A surface crowded with lysines poses an awkward chemical problem. Each lysine ends in a positive charge that is comfortable in water, but carries it on a flexible, greasy stalk, so a binder has to deal with both. The site here, on an HMA domain-containing protein from flowering plants (Mesangiospermae), was such a surface, made of lysine-rich helices and a short loop.

Target sequence: MANVVELKVGLHCDECIKKILKTIKKIEDIETYDVDKQLNKVTVTGNVTNEEVIKVLHKIGKQASNWDQQSSC

The starting design, an 89-residue helical minibinder: SLGWIRAALERIFELIRRGDESKFDESHELFEEMKRRGMVNERNVDAVSDAQNDALEEIYDAGEAGDRRAANRAIDKFMDRADAIVRAS

Here is the predicted structure of the unmutated complex.
């Protein structure tokens, strides 16, 4: 089952983006991924959940949270 | 000279063990401080970033398990790997 996972992640530098993408690419069940630097948004599709992707990013020291909970600020 | 890196990684381990969100700021600041000290440059940034990611994954797992020995091994490995990268660049 494929899900769309939308996350708020700090994307202020190219190194941050590289770290995040390398980590996301390790997840076998990812079909697509997209990064929006302007919005600080990472979108991932595949057989994954929000919690799984958030935990993976936390393991490399990157704060991540659900997009829909943070988007109104 | 590298003692500050060990101290920073030890703090990150403890923050993870306690579930303290400050671990994210500390992880970011470690990399930025290495950049400020000239240890990270255009030639080695990818290698240092990879080494830090690998170390943080191990330290995160150790912190969740409360396994200080595993954390110390991961820190030692990073210290050696980072030193080799900096010397080569």
């Amino acid at each position: 089952m494929a899900n769309v996972v939308e996350l708020k992640v700090g994307l202020h530098c190219d190194e941050c983006i590289k770290k995040i993408l390398k980590t996301i690419k390790k997840i076998e069940d990812i079909e697509t991924y997209d990064v929006d630097k302007q919005l600080n948004k990472v979108t991932v599709t595949g057989n994954v959940t929000n919690e799984e992707v958030i935990k993976v990013l936390h393991k490399i020291g990157k704060q991540a949270s659900n997009w829909d909970q943070q988007s109104s600020c | 000279s590298l003692g500050w890196i060990r101290a920073a990684l030890e703090r990150i381990f403890e923050l993870i063990r306690r579930g303290d969100e400050s671990k994210f700021d500390e992880s970011h600041e470690l990399f930025e401080e290495m950049k400020r000290r000239g240890m990270v440059n255009e030639r080695n940034v990818d290698a240092v970033s990879d080494a830090q990611n690998d170390a943080l994954e191990e330290i995160y797992d150790a912190g969740e398990a409360g396994d200080r020995r595993a954390a110390n091994r991961a820190i030692d490995k990073f210290m050696d790997r980072a030193d080799a990268i900096v010397r080569a660049s």

Every structure and every effect on binding below was computed by a model that predicts and rates interfaces, and none was measured. Each step mutated the working design, meaning the best one so far, and was compared with it.

Step 1 made F to G at position 24 and S to D at position 49, and ranked worse. F24, on the binder's second helix, had rested against the target's H58, G61, K62 and Q63, while S49, on the third, had met target K19. The variant could not be placed reliably. Losing the aromatic ring was a plausible cause, though the two mutations were not separated.

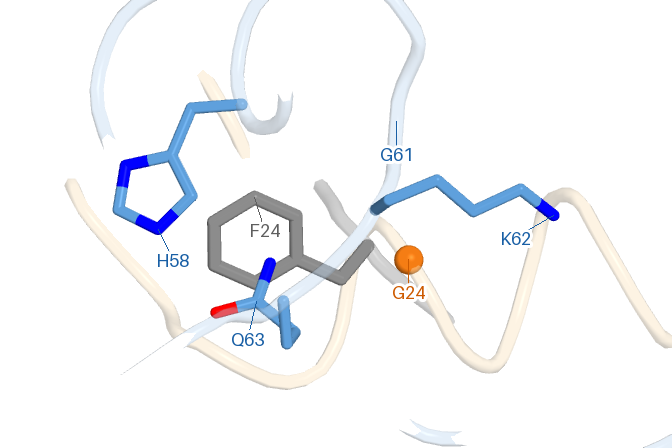
F to G at position 24 beside target H58, G61, K62 and Q63, with the old side chain gray, the new one orange and target residues blue. Dashes in these pictures mark polar contacts in a single prediction; only those that persist from model to model count as bonds in the text.

Step 2, S to T at position 27 with S to M at position 49, left predicted binding about the same. T27 settled against target G61, which serine had only grazed, and M49 reached target K18 as well as K19. The binder's Y60 also gained G61, but its F31 lost K19, so gains and losses may have cancelled. The start remained the working design.

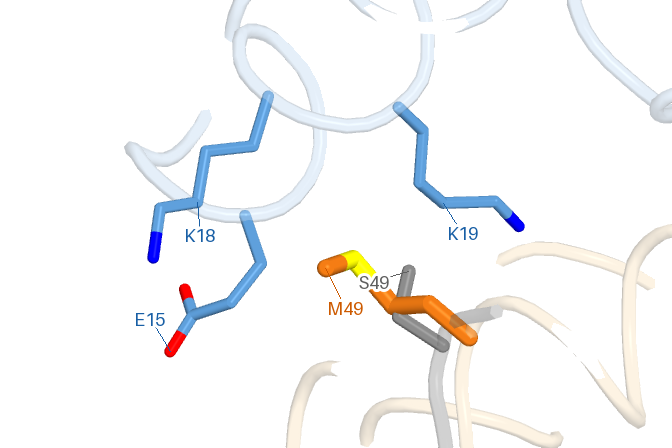
S to M at position 49, with target E15, K18 and K19.

In step 3, E to D at position 14 ranked about level and was not kept. This position lay on the binder's first helix, where neither acid made lasting contact with the target.

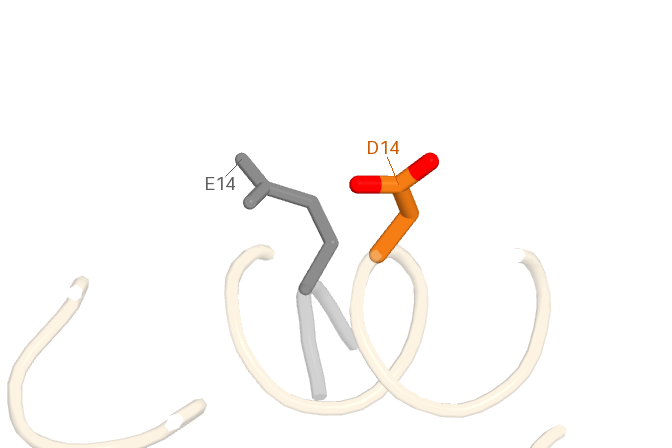
E to D at position 14, with no target residue near enough to draw.

Step 4 paired F to V at position 24 with Y to I at position 60, and was predicted to weaken binding greatly. The binder's Y60 had lain against target H58 and K59, sharing the histidine with F24. No dependable bound arrangement emerged. Smaller branched side chains probably could not cover the area that the two rings had.

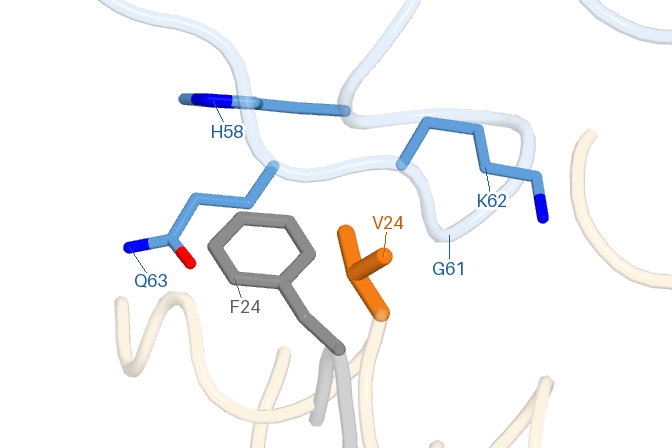
F to V at position 24, overlaid on the earlier design's pose, with target H58, G61, K62 and Q63.

With K to L at position 23 and S to M at position 49, in step 5, the modelled interface improved. The binder's K23 had made no stable contact, whereas L23 brushed target H58 and G61. M49 spread across target E15, K18 and K19, although binder F31 again lost K19. Methionine's flexible, nonpolar chain suits the stalks of charged residues, but it had brought no net gain in step 2, so the credit belonged to the pair. Both entered the working design.

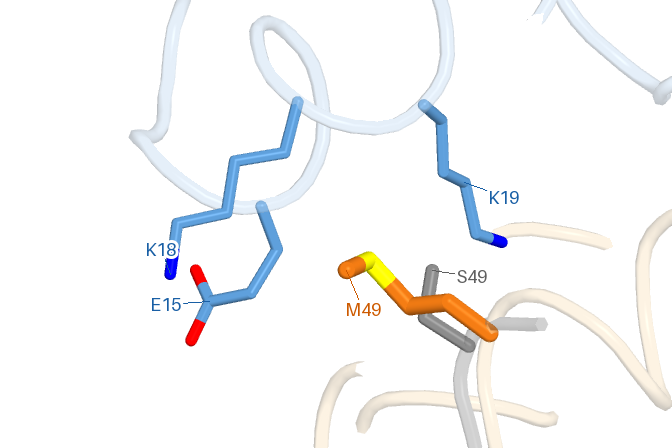
S to M at position 49, facing target E15, K18 and K19.

Step 6, F to W at position 31, was predicted to boost binding greatly. Phenylalanine on the second helix had leaned only on target E15. Tryptophan covered both E15 and K19 and hydrogen-bonded to E15, while binder S27 and K35 gained packing against target G61 and E15, respectively. A larger ring with an NH donor apparently suited this spot, even though binder E32 came near the like-charged E15. W31 was carried forward.

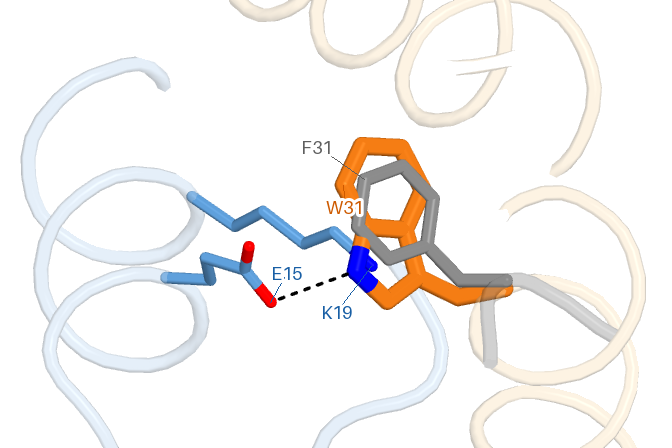
F to W at position 31, with target E15 and K19.

M to Y at position 49, in step 7, ranked far worse. Methionine had by now touched target E15, K18, K19 and K22. Tyrosine kept only K19 and added a hydrogen bond to target K62. Binder D46 and Q52 also lost their polar links to K22 and K19, suggesting that a rigid ring could not follow the surface as methionine had.

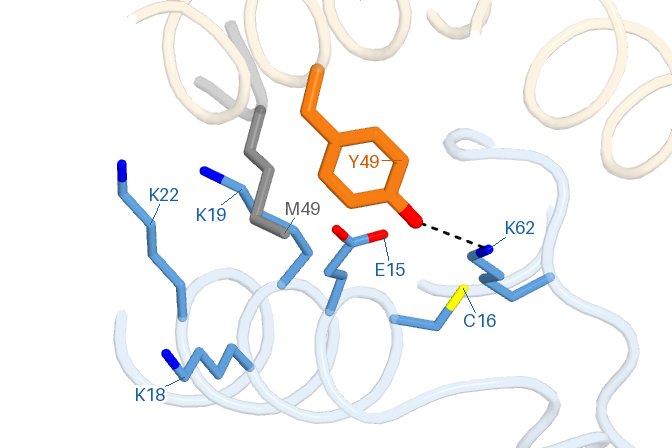
M to Y at position 49, among target E15, C16, K18, K19, K22 and K62.

Step 8 introduced L to K at position 56 and E to K at position 64, a combination expected to hurt badly. On the binder's third helix, L56 had sat against target I60, and E64 had formed a salt bridge with target K55. The model found no convincing placement afterward, perhaps because two new positive charges faced an already positive site.

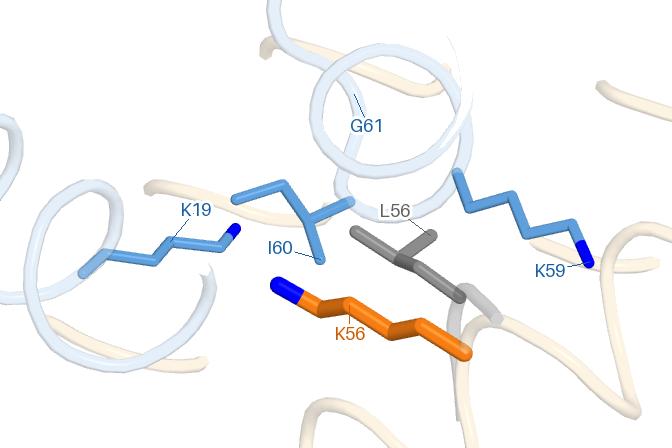
L to K at position 56, with target K19, K59, I60 and G61.

In step 9, F to Q at position 24 plus D to K at position 46 sharply diminished predicted binding. The mutations removed the ring lying on the target's loop and reversed a charge that had paired with target K18 and K22. Either could have been responsible, and the complex was too uncertain to read new contacts from.

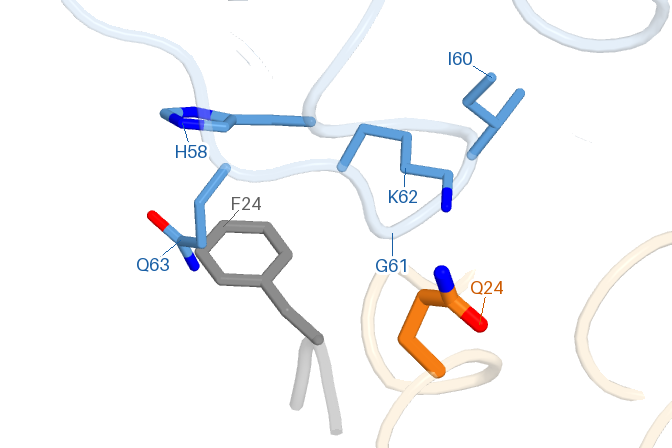
F to Q at position 24, with target H58, I60, G61, K62 and Q63.

Step 10 tried L to E at position 56 and E to D at position 64, and the modelled interface deteriorated. E56 still touched target I60 and D64 still paired with target K55, though binder W31 slipped off target K19. A likely cost was holding a carboxylate against nonpolar isoleucine, but the shorter acid at 64 could also have contributed.

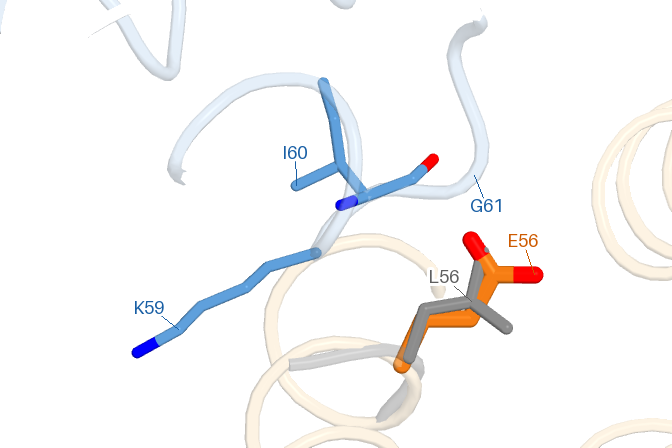
L to E at position 56, with target K59, I60 and G61.

Q to E at position 52, in step 11, made no appreciable difference to the ranking and was set aside. A hydrogen bond from the binder's third helix to target K19 became a salt bridge. The added attraction may have been offset by the cost of stripping water from a charge.

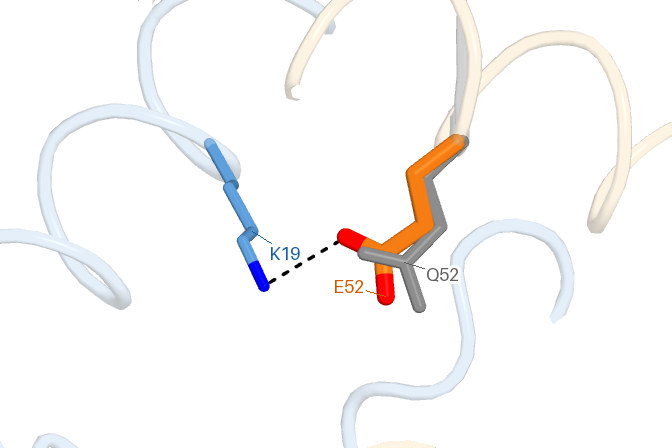
Q to E at position 52, with target K19.

Step 12, D to L at position 50, was predicted to weaken binding severely. The aspartate had both rested against target K22 and formed a salt bridge with it, and with leucine the binder had no well-defined position on the target. This lone mutation suggested that nonpolar bulk could not replace the charge pair here.

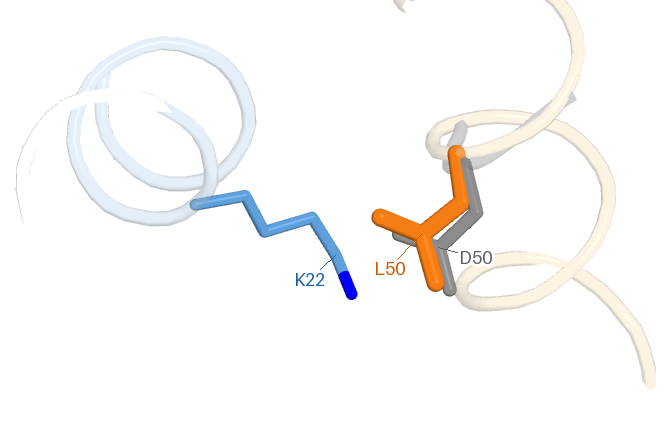
D to L at position 50, overlaid on the earlier design's pose, with target K22.

In step 13, N to D at position 53 ranked worse. Asparagine had hydrogen-bonded to the backbone of target K19 while touching I60. Aspartate kept I60 and gained a salt bridge to K19, but lost the backbone bond, presumably because it lacks the amide's donor. Binder W31 also lost K19, and D46 and M49 lost contacts with target K22.

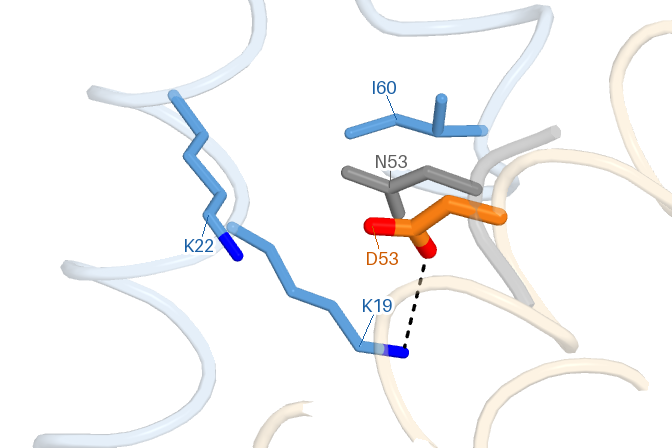
N to D at position 53, with target K19, K22 and I60.

Step 14 made W to F at position 31 and M to S at position 49, and was expected to hurt. Back at their starting identities, F31 only skimmed target E15 and K19, and S49 hardly reached K19. The hydrogen bond to E15 disappeared too, supporting the idea that the two larger side chains together held this patch.

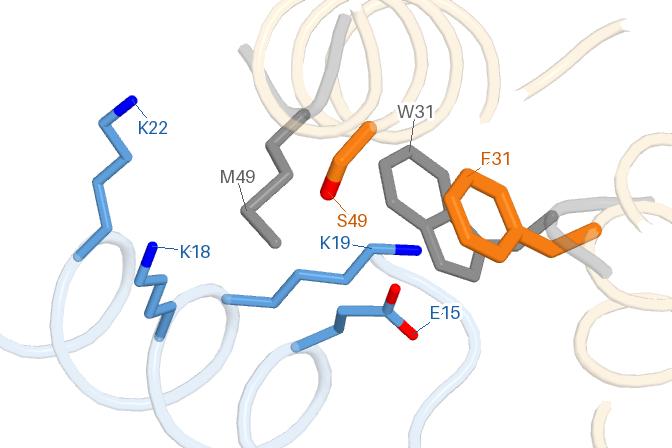
M to S at position 49 and W to F at position 31, with target E15, K18, K19 and K22.

After F to M at position 24 and E to D at position 64, in step 15, the modelled interface deteriorated markedly. M24 touched the same target residues as phenylalanine, but D64 lost target K55, and binder Q52 and E57 lost hydrogen bonds to target K19 and K59. Since D64 had reached K55 in step 10, length alone seemed an incomplete explanation. Methionine may have seated the binder less firmly than a flat ring.

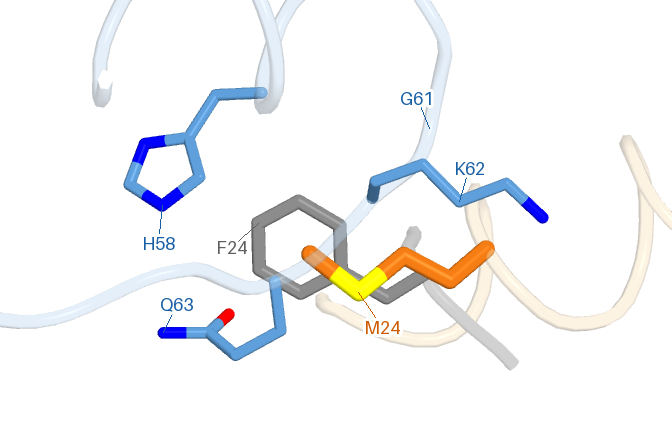
F to M at position 24, with target H58, G61, K62 and Q63.

Step 16 combined E to D at position 14 with Q to E at position 52, and was predicted to strengthen binding. E52 again replaced a hydrogen bond to target K19 with a salt bridge, and D14 stayed out of the interface. Each mutation had been neutral alone, the first in an earlier background, and the contacts did not explain why the pair did better. Both joined the working design.

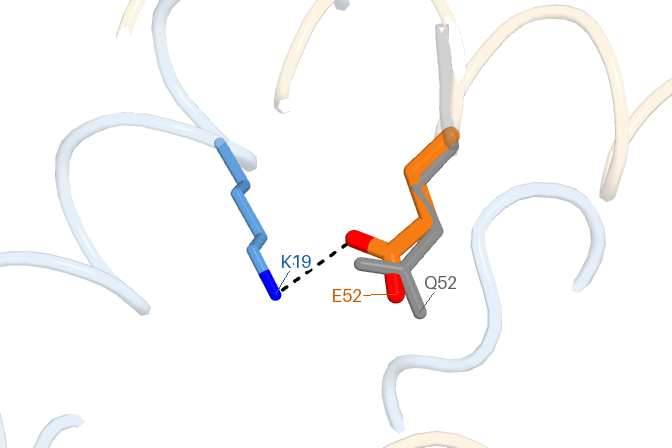
Q to E at position 52, next to target K19.

In step 17, V to W at position 45 with Y to D at position 60 ranked far worse. W45 made fuller contact with target K18 than valine had, but D60 kept only K59 where tyrosine had spanned target K55, H58 and K59. Binder D46 lost its bridge to K18, and W31 and N53 lost contacts with target K19. The missing ring, the added bulk or both could have been to blame.

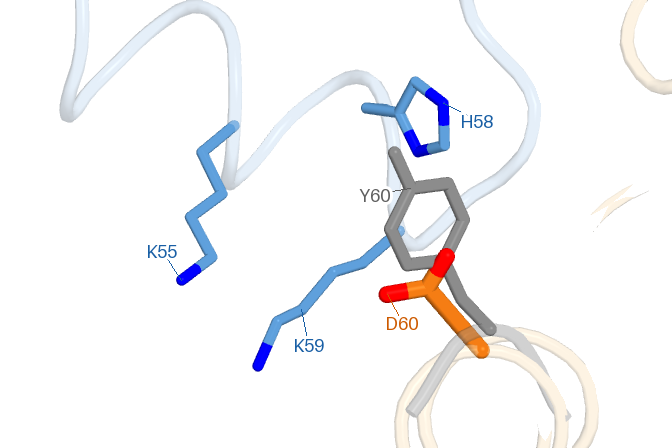
Y to D at position 60, with target K55, H58 and K59.

Step 18, E to V at position 57 and D to S at position 61, was predicted to diminish binding greatly. V57 preserved the backbone hydrogen bond with target K59 but gave up the salt bridge to K26 and the contact with I60. S61 merely grazed K59, which aspartate had bridged. Removing two charge pairs together was the likely cause.

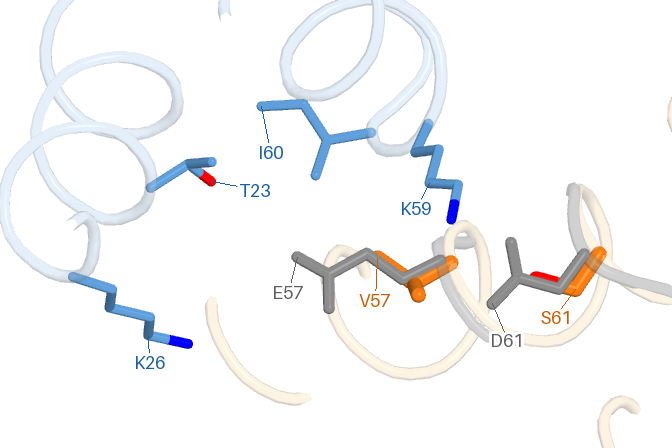
E to V at position 57 and D to S at position 61, with target T23, K26, K59 and I60.

The best design overall came from step 16 and differed from the start by D14, L23, W31, M49 and E52. It ranked far better than the start, and its interface was predicted with confidence.

Final sequence: SLGWIRAALERIFDLIRRGDESLFDESHELWEEMKRRGMVNERNVDAVMDAENDALEEIYDAGEAGDRRAANRAIDKFMDRADAIVRAS

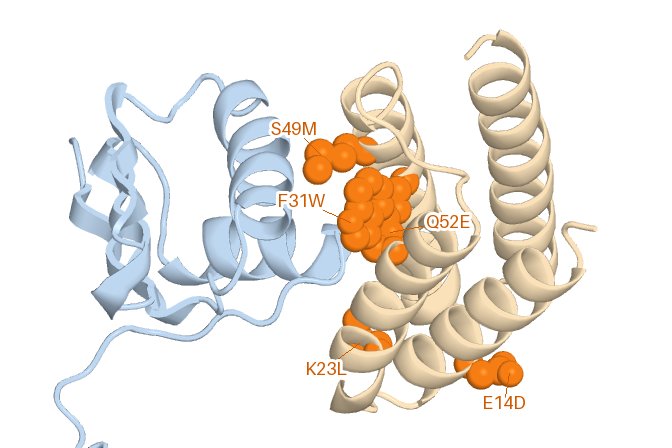
The final complex, with the target pale blue, the binder pale orange and side chains that differ from the start as orange spheres.

The predictions favored a binder that met both the stalks and the charges of the target's lysines. For packing, they favored aromatic F24 and Y60 around target H58, nonpolar L56 on target I60, flexible M49 across the target's helix from E15 to K22, and W31, the clearest single gain, donating a hydrogen bond to E15. Around these, they favored acids at binder positions 46, 50, 57, 61 and 64, facing target K18, K22, K26, K59 and K55, though only D50 was tested alone. Binder position 52 accepted amide or acid, while 53 preferred its amide. They argued against replacing the rings at 24 and 60, putting tyrosine at 49 or a charge at 56, and neutralizing or reversing the acids that faced the lysines.